An arginine on one helix of the target, a ferritin-like domain-containing protein from Actinomycetes, stood out in this binding site. The starting nanobody met it in three ways: with backbone hydrogen bonds, a salt bridge and side-chain packing.

Target sequence: MRQLLQQDTGDQPRREPPPTQPGRAMLVALQVALAGEHATSYAYGVLGARLTGPDRERARTAYDAHRVLRDRLDALVREHGGQPVVAAAAYELPFPVRTKADARRLAGRVEERTAAPYADLVAAATGPVHRFATTALRDAAVRAAGWRGETQPFPGLPERTRG

Starting nanobody: EVQLVESGGGLVQPGGSLTLSCAASGFTFRLAAMAWYRQAPGKKRELVAGIAVIGDPEFADSVKGRFTISRDNAKNSVYLQMNSLRAEDTAVYYCAAVDYTSGLHGIPDYWGQGTLVTVSS

A model of the two together, with the target as the first chain:
């Protein structure tokens, strides 16, 4: 209590929020990741219909992986005393998905979007949950690169940050 | 209906301070990442500061050490404290949100209308 009432934080205004307790932070991060997996599953359902051949197989494999992640996150939320967030009935797409190119672009977008929740979970978790989140984060990055088709394993260097 | 409403912009002298506020409604704020962007005349919109759902803020290099960001989940609000302001900080500042519970729309999913900050002698 008293540390939360301190008037002197050293170098910044007292507007910074207090740190979230570790167990609560992890549960919130699990819920955000689960919400992301619900949205990703919807997206793969939409985009899969526009793909054929090797791209369709890639999408099916990714969809199955995301279902496993969703089910694991649901279980983890319950194990840590939470009630899993439910999926929305539908999600607004960032653009119409009419062509194979649109579907590939949506797939890359959702994989990139998934990385942030798993990065937060890595930061908030320890032990088996931390390892789960680290693997999920890595796998999302690999899938995102695969959908972009132009990503090299060794990104150039600092100039890639040109904003 | 989603709304992000910025306030607190205005005219300030170099070296001065301002606090920007953004009031949010229409989405699950506590499960959203929040950010401030800015756009100077003739320039592209750029990220200024972001605050994750569980709390470590990030800052553009140009504002590190001068700006801080905080959120109040009870009030569905995010704040940008801007200190040691410089002429180069003159821009329209936009509140933005990434809504993980319902959005697949871009990143960010939602934008405010902006508040003007002018740093001038």
């Amino acid at each position: 209590m008293r540390q939360l009432l301190q008037q002197d934080t050293g170098d910044q205004p007292r507007r910074e929020p207090p740190p979230t307790q570790p167990g609560r932070a992890m549960l919130v991060a699990l819920q955000v990741a689960l919400a992301g997996e619900h949205a990703t599953s919807y997206a793969y359902g939409v985009l899969g219909a526009r793909l054929t051949g090797p791209d369709r197989e890639r999408a099916r494999t990714a969809y199955d992986a995301h279902r496993v992640l969703r089910d694991r996150l649901d279980a983890l939320v319950r194990e840590h005393g939470g009630q899993p967030v439910v999926a929305a009935a539908a999600y607004e797409l960032p653009f119409p998905v009419r062509t194979k190119a649109d579907a590939r672009r949506l797939a890359g977008r959702v994989e990139e979007r998934t990385a942030a929740p798993y990065a937060d979970l890595v930061a908030a978790a320890t032990g088996p949950v931390h390892r789960f989140a680290t693997t999920a984060l890595r796998d999302a990055a690999v899938r995102a690169a695969g959908w972009r088709g132009e990503t090299q394993p060794f990104p150039g260097l600092p100039e890639r940050t040109r904003g | 209906e989603v709304q992000l409403v910025e306030s607190g912009g205005g005219l300030v002298q170099p070296g001065g301070s301002l606090t920007l506020s953004c009031a949010a409604s229409g989405f699950t704020f506590r499960l959203a990442a929040m950010a401030w962007y800015r756009q100077a005349p003739g320039k592209k919109r750029e990220l200024v500061a972001g605050i994750a759902v569980i709390g470590d803020p990030e800052f553009a290099d140009s504002v590190k050490g001068r700006f801080t960001i905080s959120r109040d989940n009870a009030k569905n609000s995010v704040y940008l404290q801007m200190n040691s302001l410089r002429a180069e900080d003159t821009a329209v500042y936009y509140c933005a949100a990434v809504d993980y519970t319902s959005g697949l729309h871009g990143i960010p999913d939602y934008w405010g209308q902006g508040t003007l900050v002018t740093v001038s002698s």

Numbering runs sequentially along each chain, with no antibody scheme. That arginine, Arg113, faced the binder's CDR3 loop, while CDR2 covered a hydrophobic patch formed by the target's Ala25, Val28 and Val32. All structures and binding effects here were computed, not measured. Each round was compared with the baseline, the best design up to that point.

## Round 1: Ala52Pro

Binding was modelled for Ala52Pro, which hurt it badly. Ala52 in CDR2 had only grazed the target's Asp120, and the variant had no reliable pose. Proline restricts the backbone and may have distorted the loop.

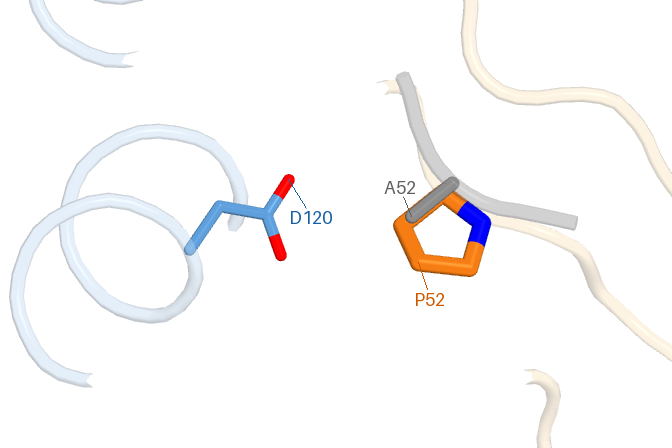
Ala52Pro near the target's Asp120, with the old side chain gray, the new one orange and the target blue. In every panel, a dashed line is a polar contact in that particular model; the text follows the consensus of the predictions, so the two can differ.

## Round 2: Ser102Gly

Versus the baseline, Ser102Gly was predicted to bind better. This CDR3 serine had brushed the target's Tyr91 and Glu92, whereas glycine brushed only Tyr91. The pose shifted, and the binder's Gly106 gained a backbone hydrogen bond to the target's Arg113. Glycine's flexibility may have helped the loop settle around the arginine. The mutation was kept.

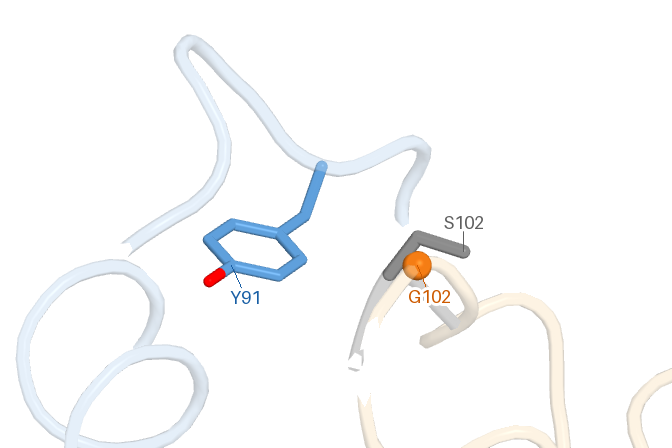
Ser102Gly beside the target's Tyr91.

## Round 3: Asp99Gln

In the model, Asp99Gln seemed to strongly disfavor complex formation. Asp99 in CDR3 had made a backbone hydrogen bond to the target's Arg113, and the variant could not be placed with confidence. Glutamine has the same backbone, so aspartate's charge or shorter reach may have mattered.

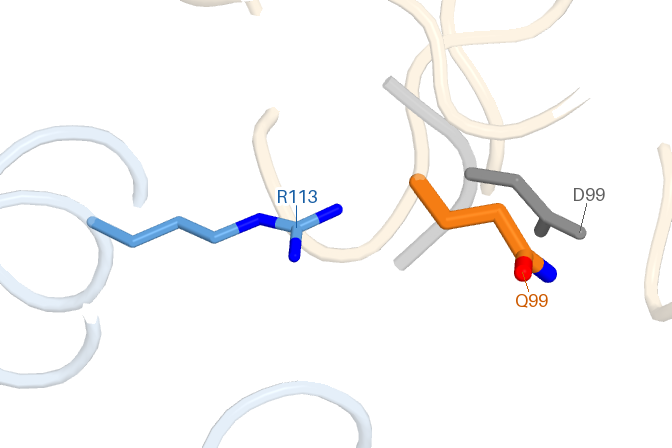
Asp99Gln with the target's Arg113.

## Round 4: Tyr100Arg

The binder bearing Tyr100Arg was expected to stick far worse than the baseline. The CDR3 tyrosine had rested against the target's Val32 and Pro117, and no convincing pose emerged without it. A charged arginine was probably a poor substitute for an aromatic ring on that nonpolar surface.

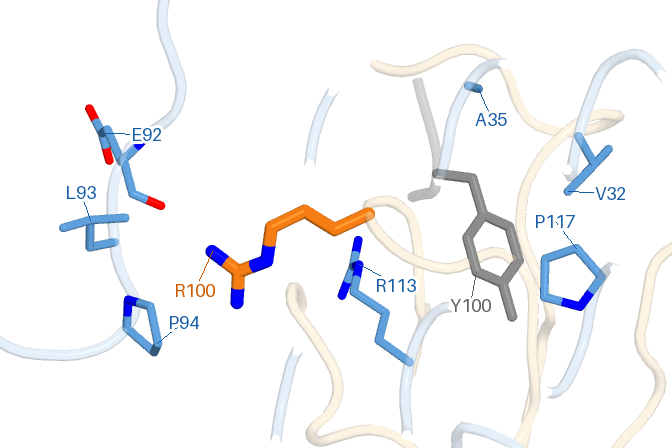
Tyr100Arg laid onto the baseline pose, with target residues including Val32, Arg113 and Pro117.

## Round 5: Asp99Glu and Leu104Trp

Together, Asp99Glu and Leu104Trp sharply decreased predicted affinity. Both original residues had contacted the target's Arg113, and the leucine also lay against its Tyr91. The variant had no dependable pose. Either larger side chain could have crowded CDR3, but their effects were not separated.

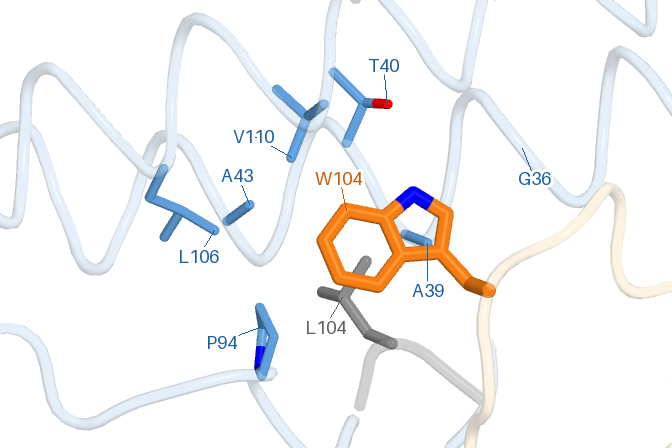
Leu104Trp among target residues including Ala39, Pro94 and Val110.

## Round 6: Val53Leu and Asp99Ile

Val53Leu and Asp99Ile were evaluated together and greatly hurt computed binding. Val53 in CDR2 had touched the target's Val32, while Asp99 had bonded to its Arg113. No trustworthy pose remained. Losing aspartate may again have been costly, though the longer leucine could have contributed.

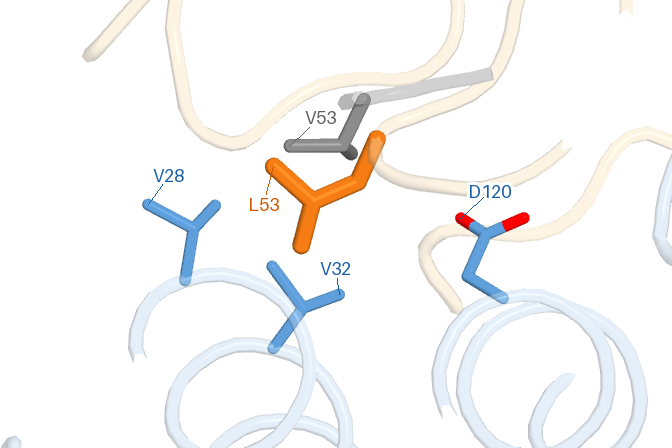
Val53Leu laid onto the baseline pose, near the target's Val28, Val32 and Asp120.

## Round 7: Ile54Val and Phe59Ile

Compared with the baseline, Ile54Val plus Phe59Ile was predicted to bind better. Ile54 had leaned on the target's Val28 and Asp120, and in a shifted pose valine reached Ala25 as well. The smaller side chain may have let CDR2 sit closer. Binder position 59 made no steady contact before or after, although an indirect effect was possible. Both mutations carried forward.

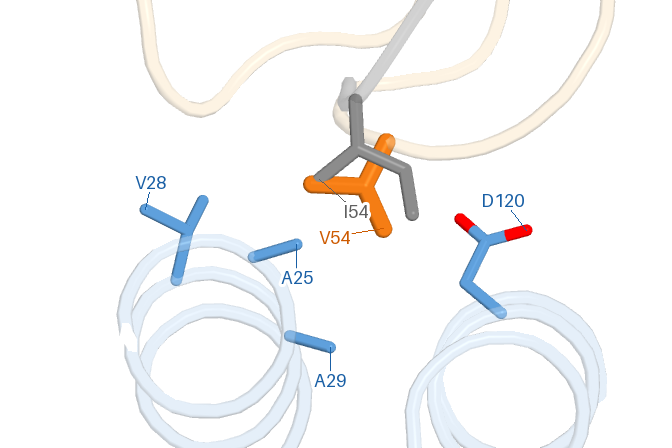
Ile54Val with the target's Ala25, Val28, Ala29 and Asp120, the old binder laid onto the new pose.

## Round 8: Gly102Thr

Relative to the new baseline, Gly102Thr appeared to make the modelled complex much less favorable. Threonine added a faint touch on the target's Glu92 to the one on Tyr91. As the pose moved, the binder's Tyr37 and Trp111 also met the target's Thr161. These gains did not explain the result, but a branched residue may have resisted a bend that glycine allowed.

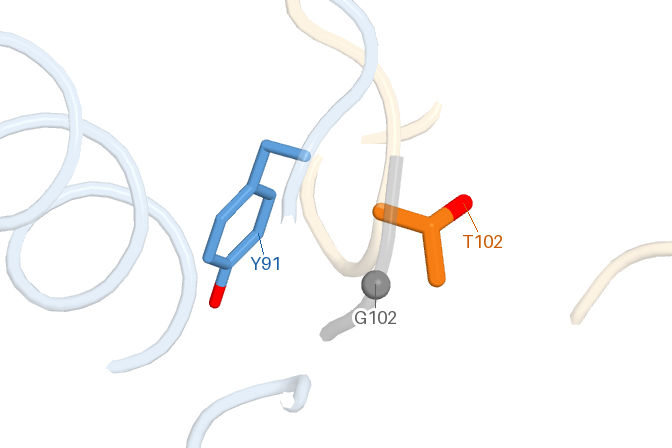
Gly102Thr beside the target's Tyr91.

## Round 9: Leu31Trp and Met34Leu

With Leu31Trp and Met34Leu in CDR1, the binder was expected to stick less well. Leu31 had contacted the target's Val32, and tryptophan extended to Gln31 and Val85 too. Binder position 34 still had no steady contact, while a pose shift brought its Leu104 onto the target's Ala39. The contacts offered no clear reason for the decline.

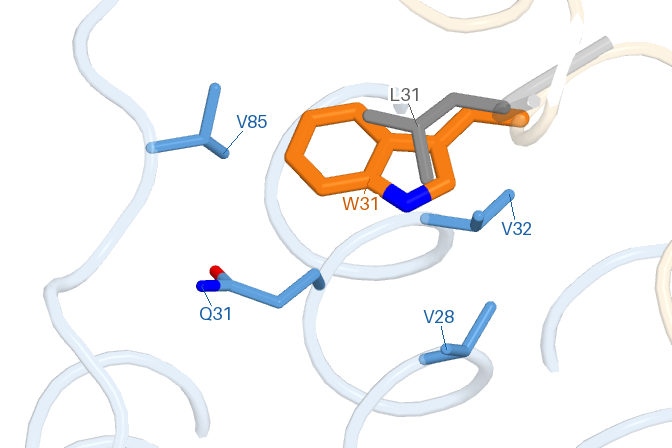
Leu31Trp with the target's Val28, Gln31, Val32 and Val85.

## Round 10: Thr101Met and Asp109Arg

The Thr101Met and Asp109Arg pair steeply lowered predicted affinity. In CDR3, Thr101 had skimmed the target's Ala35, Ala88 and Tyr91, and Asp109 had formed the salt bridge with its Arg113. The variant could not be reliably positioned. Repulsion between two arginines was a plausible cause, though methionine could not be cleared.

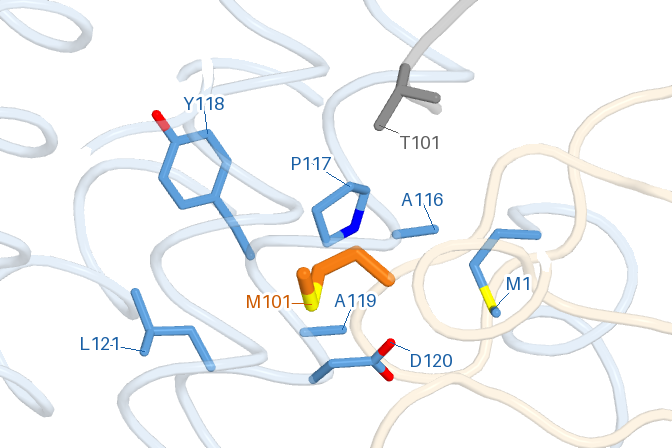
Thr101Met laid onto the baseline pose, with target residues including Ala116, Pro117 and Asp120.

## Round 11: His105Phe

Binding was computed for His105Phe, which weakened it. The CDR3 histidine had lain against the target's Glu92. Phenylalanine instead contacted its Ala39, Ala43, Tyr91, Leu93, Pro94, Val110 and Arg113, a largely hydrophobic group.

In the shifted pose, the binder's Thr101 gained the target's Ala35, and Leu104 traded the target's Tyr91 for Glu92. The binder's Gly103 and Ile107 both lost hold of Arg113, suggesting that burying the ring disturbed the loop's grip.

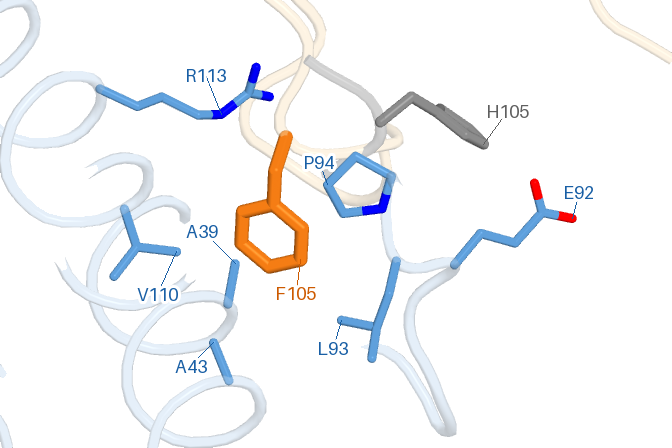
His105Phe among target residues including Ala39, Glu92, Leu93 and Arg113.

## Round 12: Asp99Leu and His105Arg

Against the baseline, Asp99Leu with His105Arg was predicted to bind far worse. The original residues had engaged the target's Arg113 and Glu92, respectively, and no credible pose replaced that arrangement. Arginine can pair with glutamate, but nothing here showed it doing so. The result matched the other Asp99 replacements without isolating either mutation.

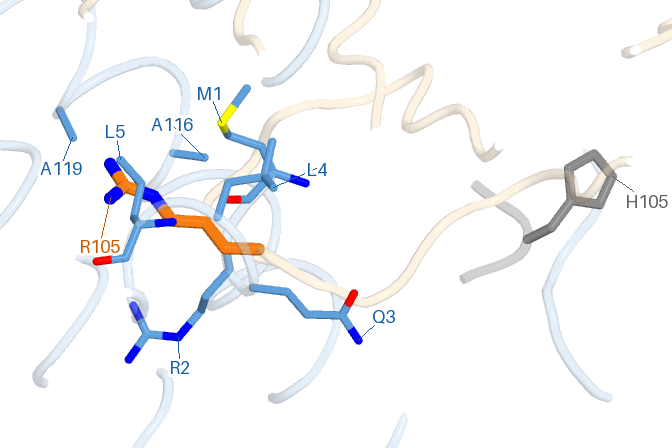
His105Arg laid onto the baseline pose, with the target's Met1 through Leu5, Ala116 and Ala119.

## Round 13: Leu104Ile

Leu104Ile seemed to disfavor complex formation in the model. Leucine had contacted the target's Tyr91 and Val110. Isoleucine kept Val110, exchanged Tyr91 for Ala39 and Pro94, and formed a backbone-to-backbone hydrogen bond with Glu92. The accompanying shift broke the bond from the binder's Gly106 to the target's Arg113. Branching next to the backbone may have redirected the loop.

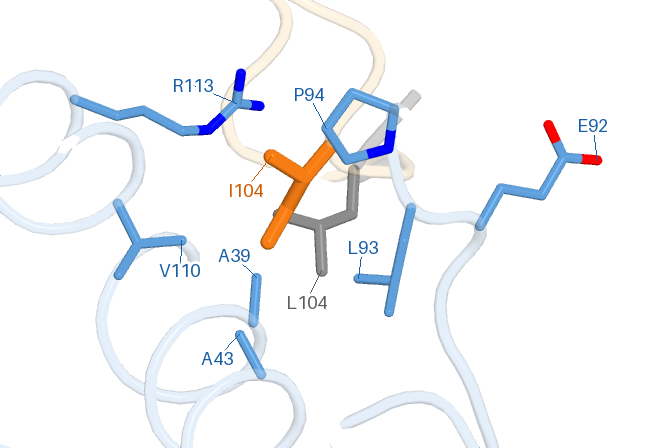
Leu104Ile with target residues including Ala39, Glu92, Pro94 and Val110.

## Round 14: Leu104Val and Gly106Glu

The binder carrying Leu104Val and Gly106Glu was expected to hold on far more weakly. The pose moved, and valine made the same contacts as isoleucine had. Glutamate replaced glycine's backbone bond to the target's Arg113 with a salt bridge to the target's Arg109. That new pairing apparently could not offset the cost of one or both mutations.

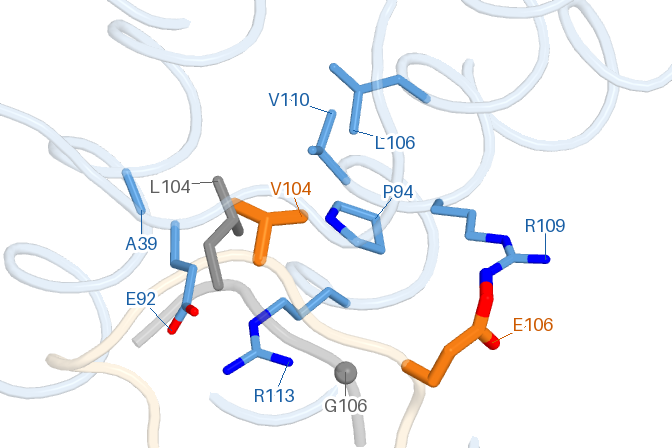
Leu104Val and Gly106Glu with target residues including Glu92, Arg109 and Arg113.

## Round 15: Pro108Lys

Within CDR3, Pro108Lys greatly decreased computed affinity. Proline had made no steady target contact, and the variant lacked a reliable pose, so contacts gave no explanation. The rigid ring may have braced the binder's neighboring Ile107 and Asp109.

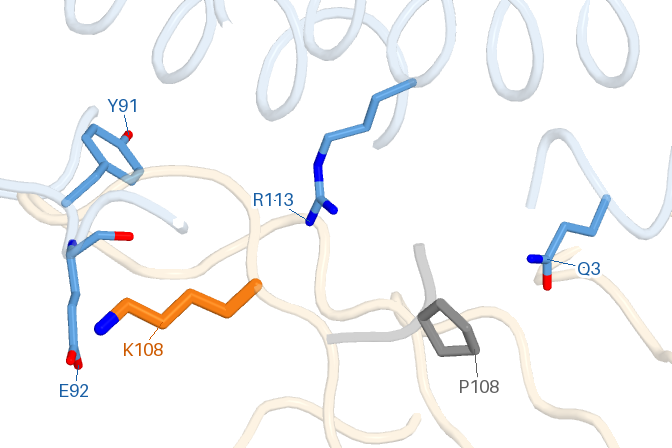
Pro108Lys laid onto the baseline pose, with the target's Gln3, Tyr91, Glu92 and Arg113.

## Round 16: Val53Pro

Binding was modelled for Val53Pro, which helped it. Proline retained valine's contact with the target's Val32, and a pose shift brought the binder's Val54 against the target's Ala29. The compact, nonpolar ring may have held CDR2 in a shape suited to this helix. This variant became the baseline.

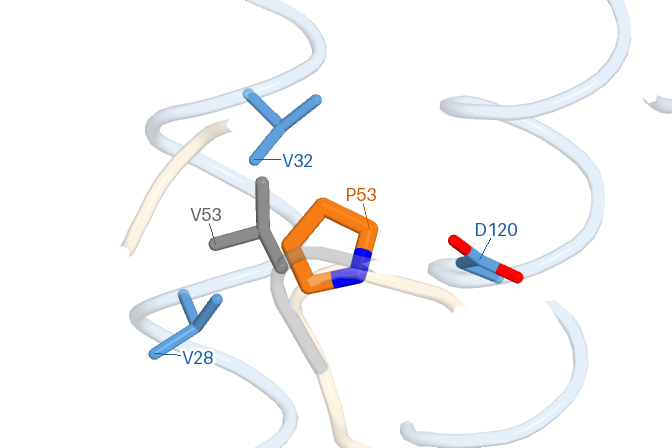
Val53Pro near the target's Val28, Val32 and Asp120.

## Round 17: Gly102Thr and His105Phe

Versus that baseline, Gly102Thr with His105Phe was predicted to bind much worse. Threonine again grazed the target's Glu92 as well as Tyr91. Phenylalanine gave up histidine's packing and hydrogen bond with Glu92 for the target's Ala43, Leu93, Pro94, Leu106, Arg109 and Val110, including a backbone bond to Arg109. The binder's Leu104 shifted onto the target's Leu93. Each mutation had already fared poorly alone, and pairing them brought no rescue.

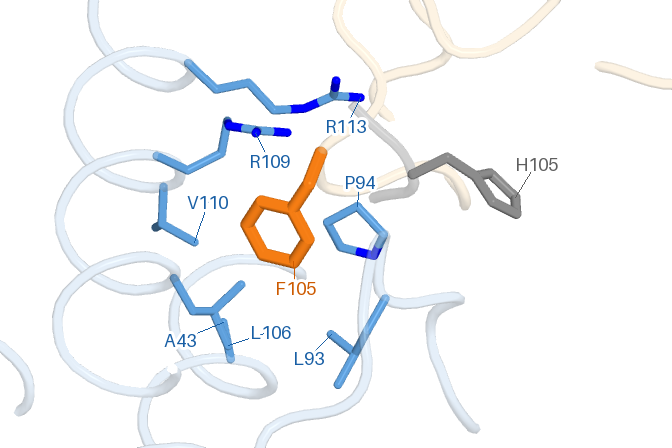
His105Phe among target residues including Leu93, Pro94, Arg109 and Val110.

## Round 18: Gly103Trp

Relative to the baseline, Gly103Trp was computed to strongly disfavor complex formation. Tryptophan preserved glycine's backbone bond to the target's Arg113 and added packing against it. However, the pose shifted and the binder's Gly106 lost its own bond to that arginine, perhaps because the bulky ring pried the loop open.

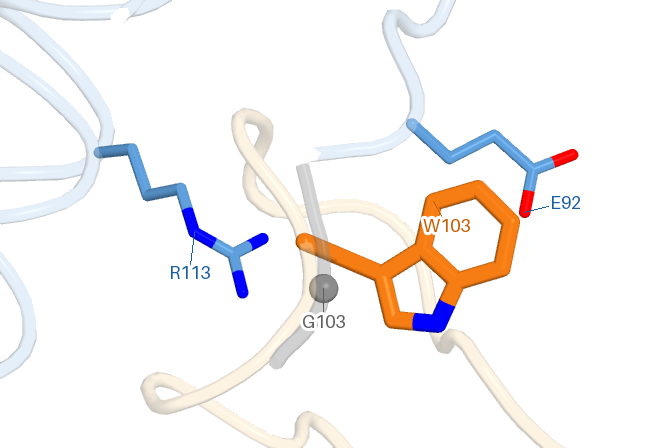
Gly103Trp beside the target's Glu92 and Arg113.

## What this target wants

The best design came from round 16 and carried Val53Pro, Ile54Val, Phe59Ile and Ser102Gly. It was predicted to bind far better than the start, with a confidently modelled interface.

Final nanobody: EVQLVESGGGLVQPGGSLTLSCAASGFTFRLAAMAWYRQAPGKKRELVAGIAPVGDPEIADSVKGRFTISRDNAKNSVYLQMNSLRAEDTAVYYCAAVDYTGGLHGIPDYWGQGTLVTVSS

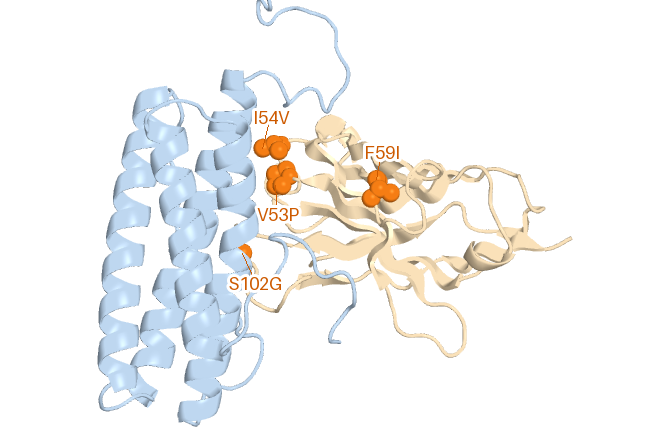
The final complex, with the target pale blue, the binder pale orange and side chains that differ from the start as orange spheres.

The predictions favored a CDR3 wrapped around the target's Arg113, with backbone hydrogen bonds from Asp99, Gly103 and Gly106, packing from Ile107 and a salt bridge from Asp109. Nearby, they preferred a flexible Gly102, a rigid Pro108, an aromatic Tyr100 on the target's Val32 and Pro117, Leu104 on its Ala39 and Tyr91, and a polar His105 at its Glu92. In CDR2, compact, nonpolar Pro53 and Val54 suited the target's patch from Ala25 to Val32.

The predictions argued against replacing the binder's Asp99, and against proline at 52, arginine at 100, bulk at 102 or 103, and branching beside the backbone at 104. They also gave little reason to chase extra contacts, since every variant that gained some while giving up a hydrogen bond to the target's Arg113 fared worse.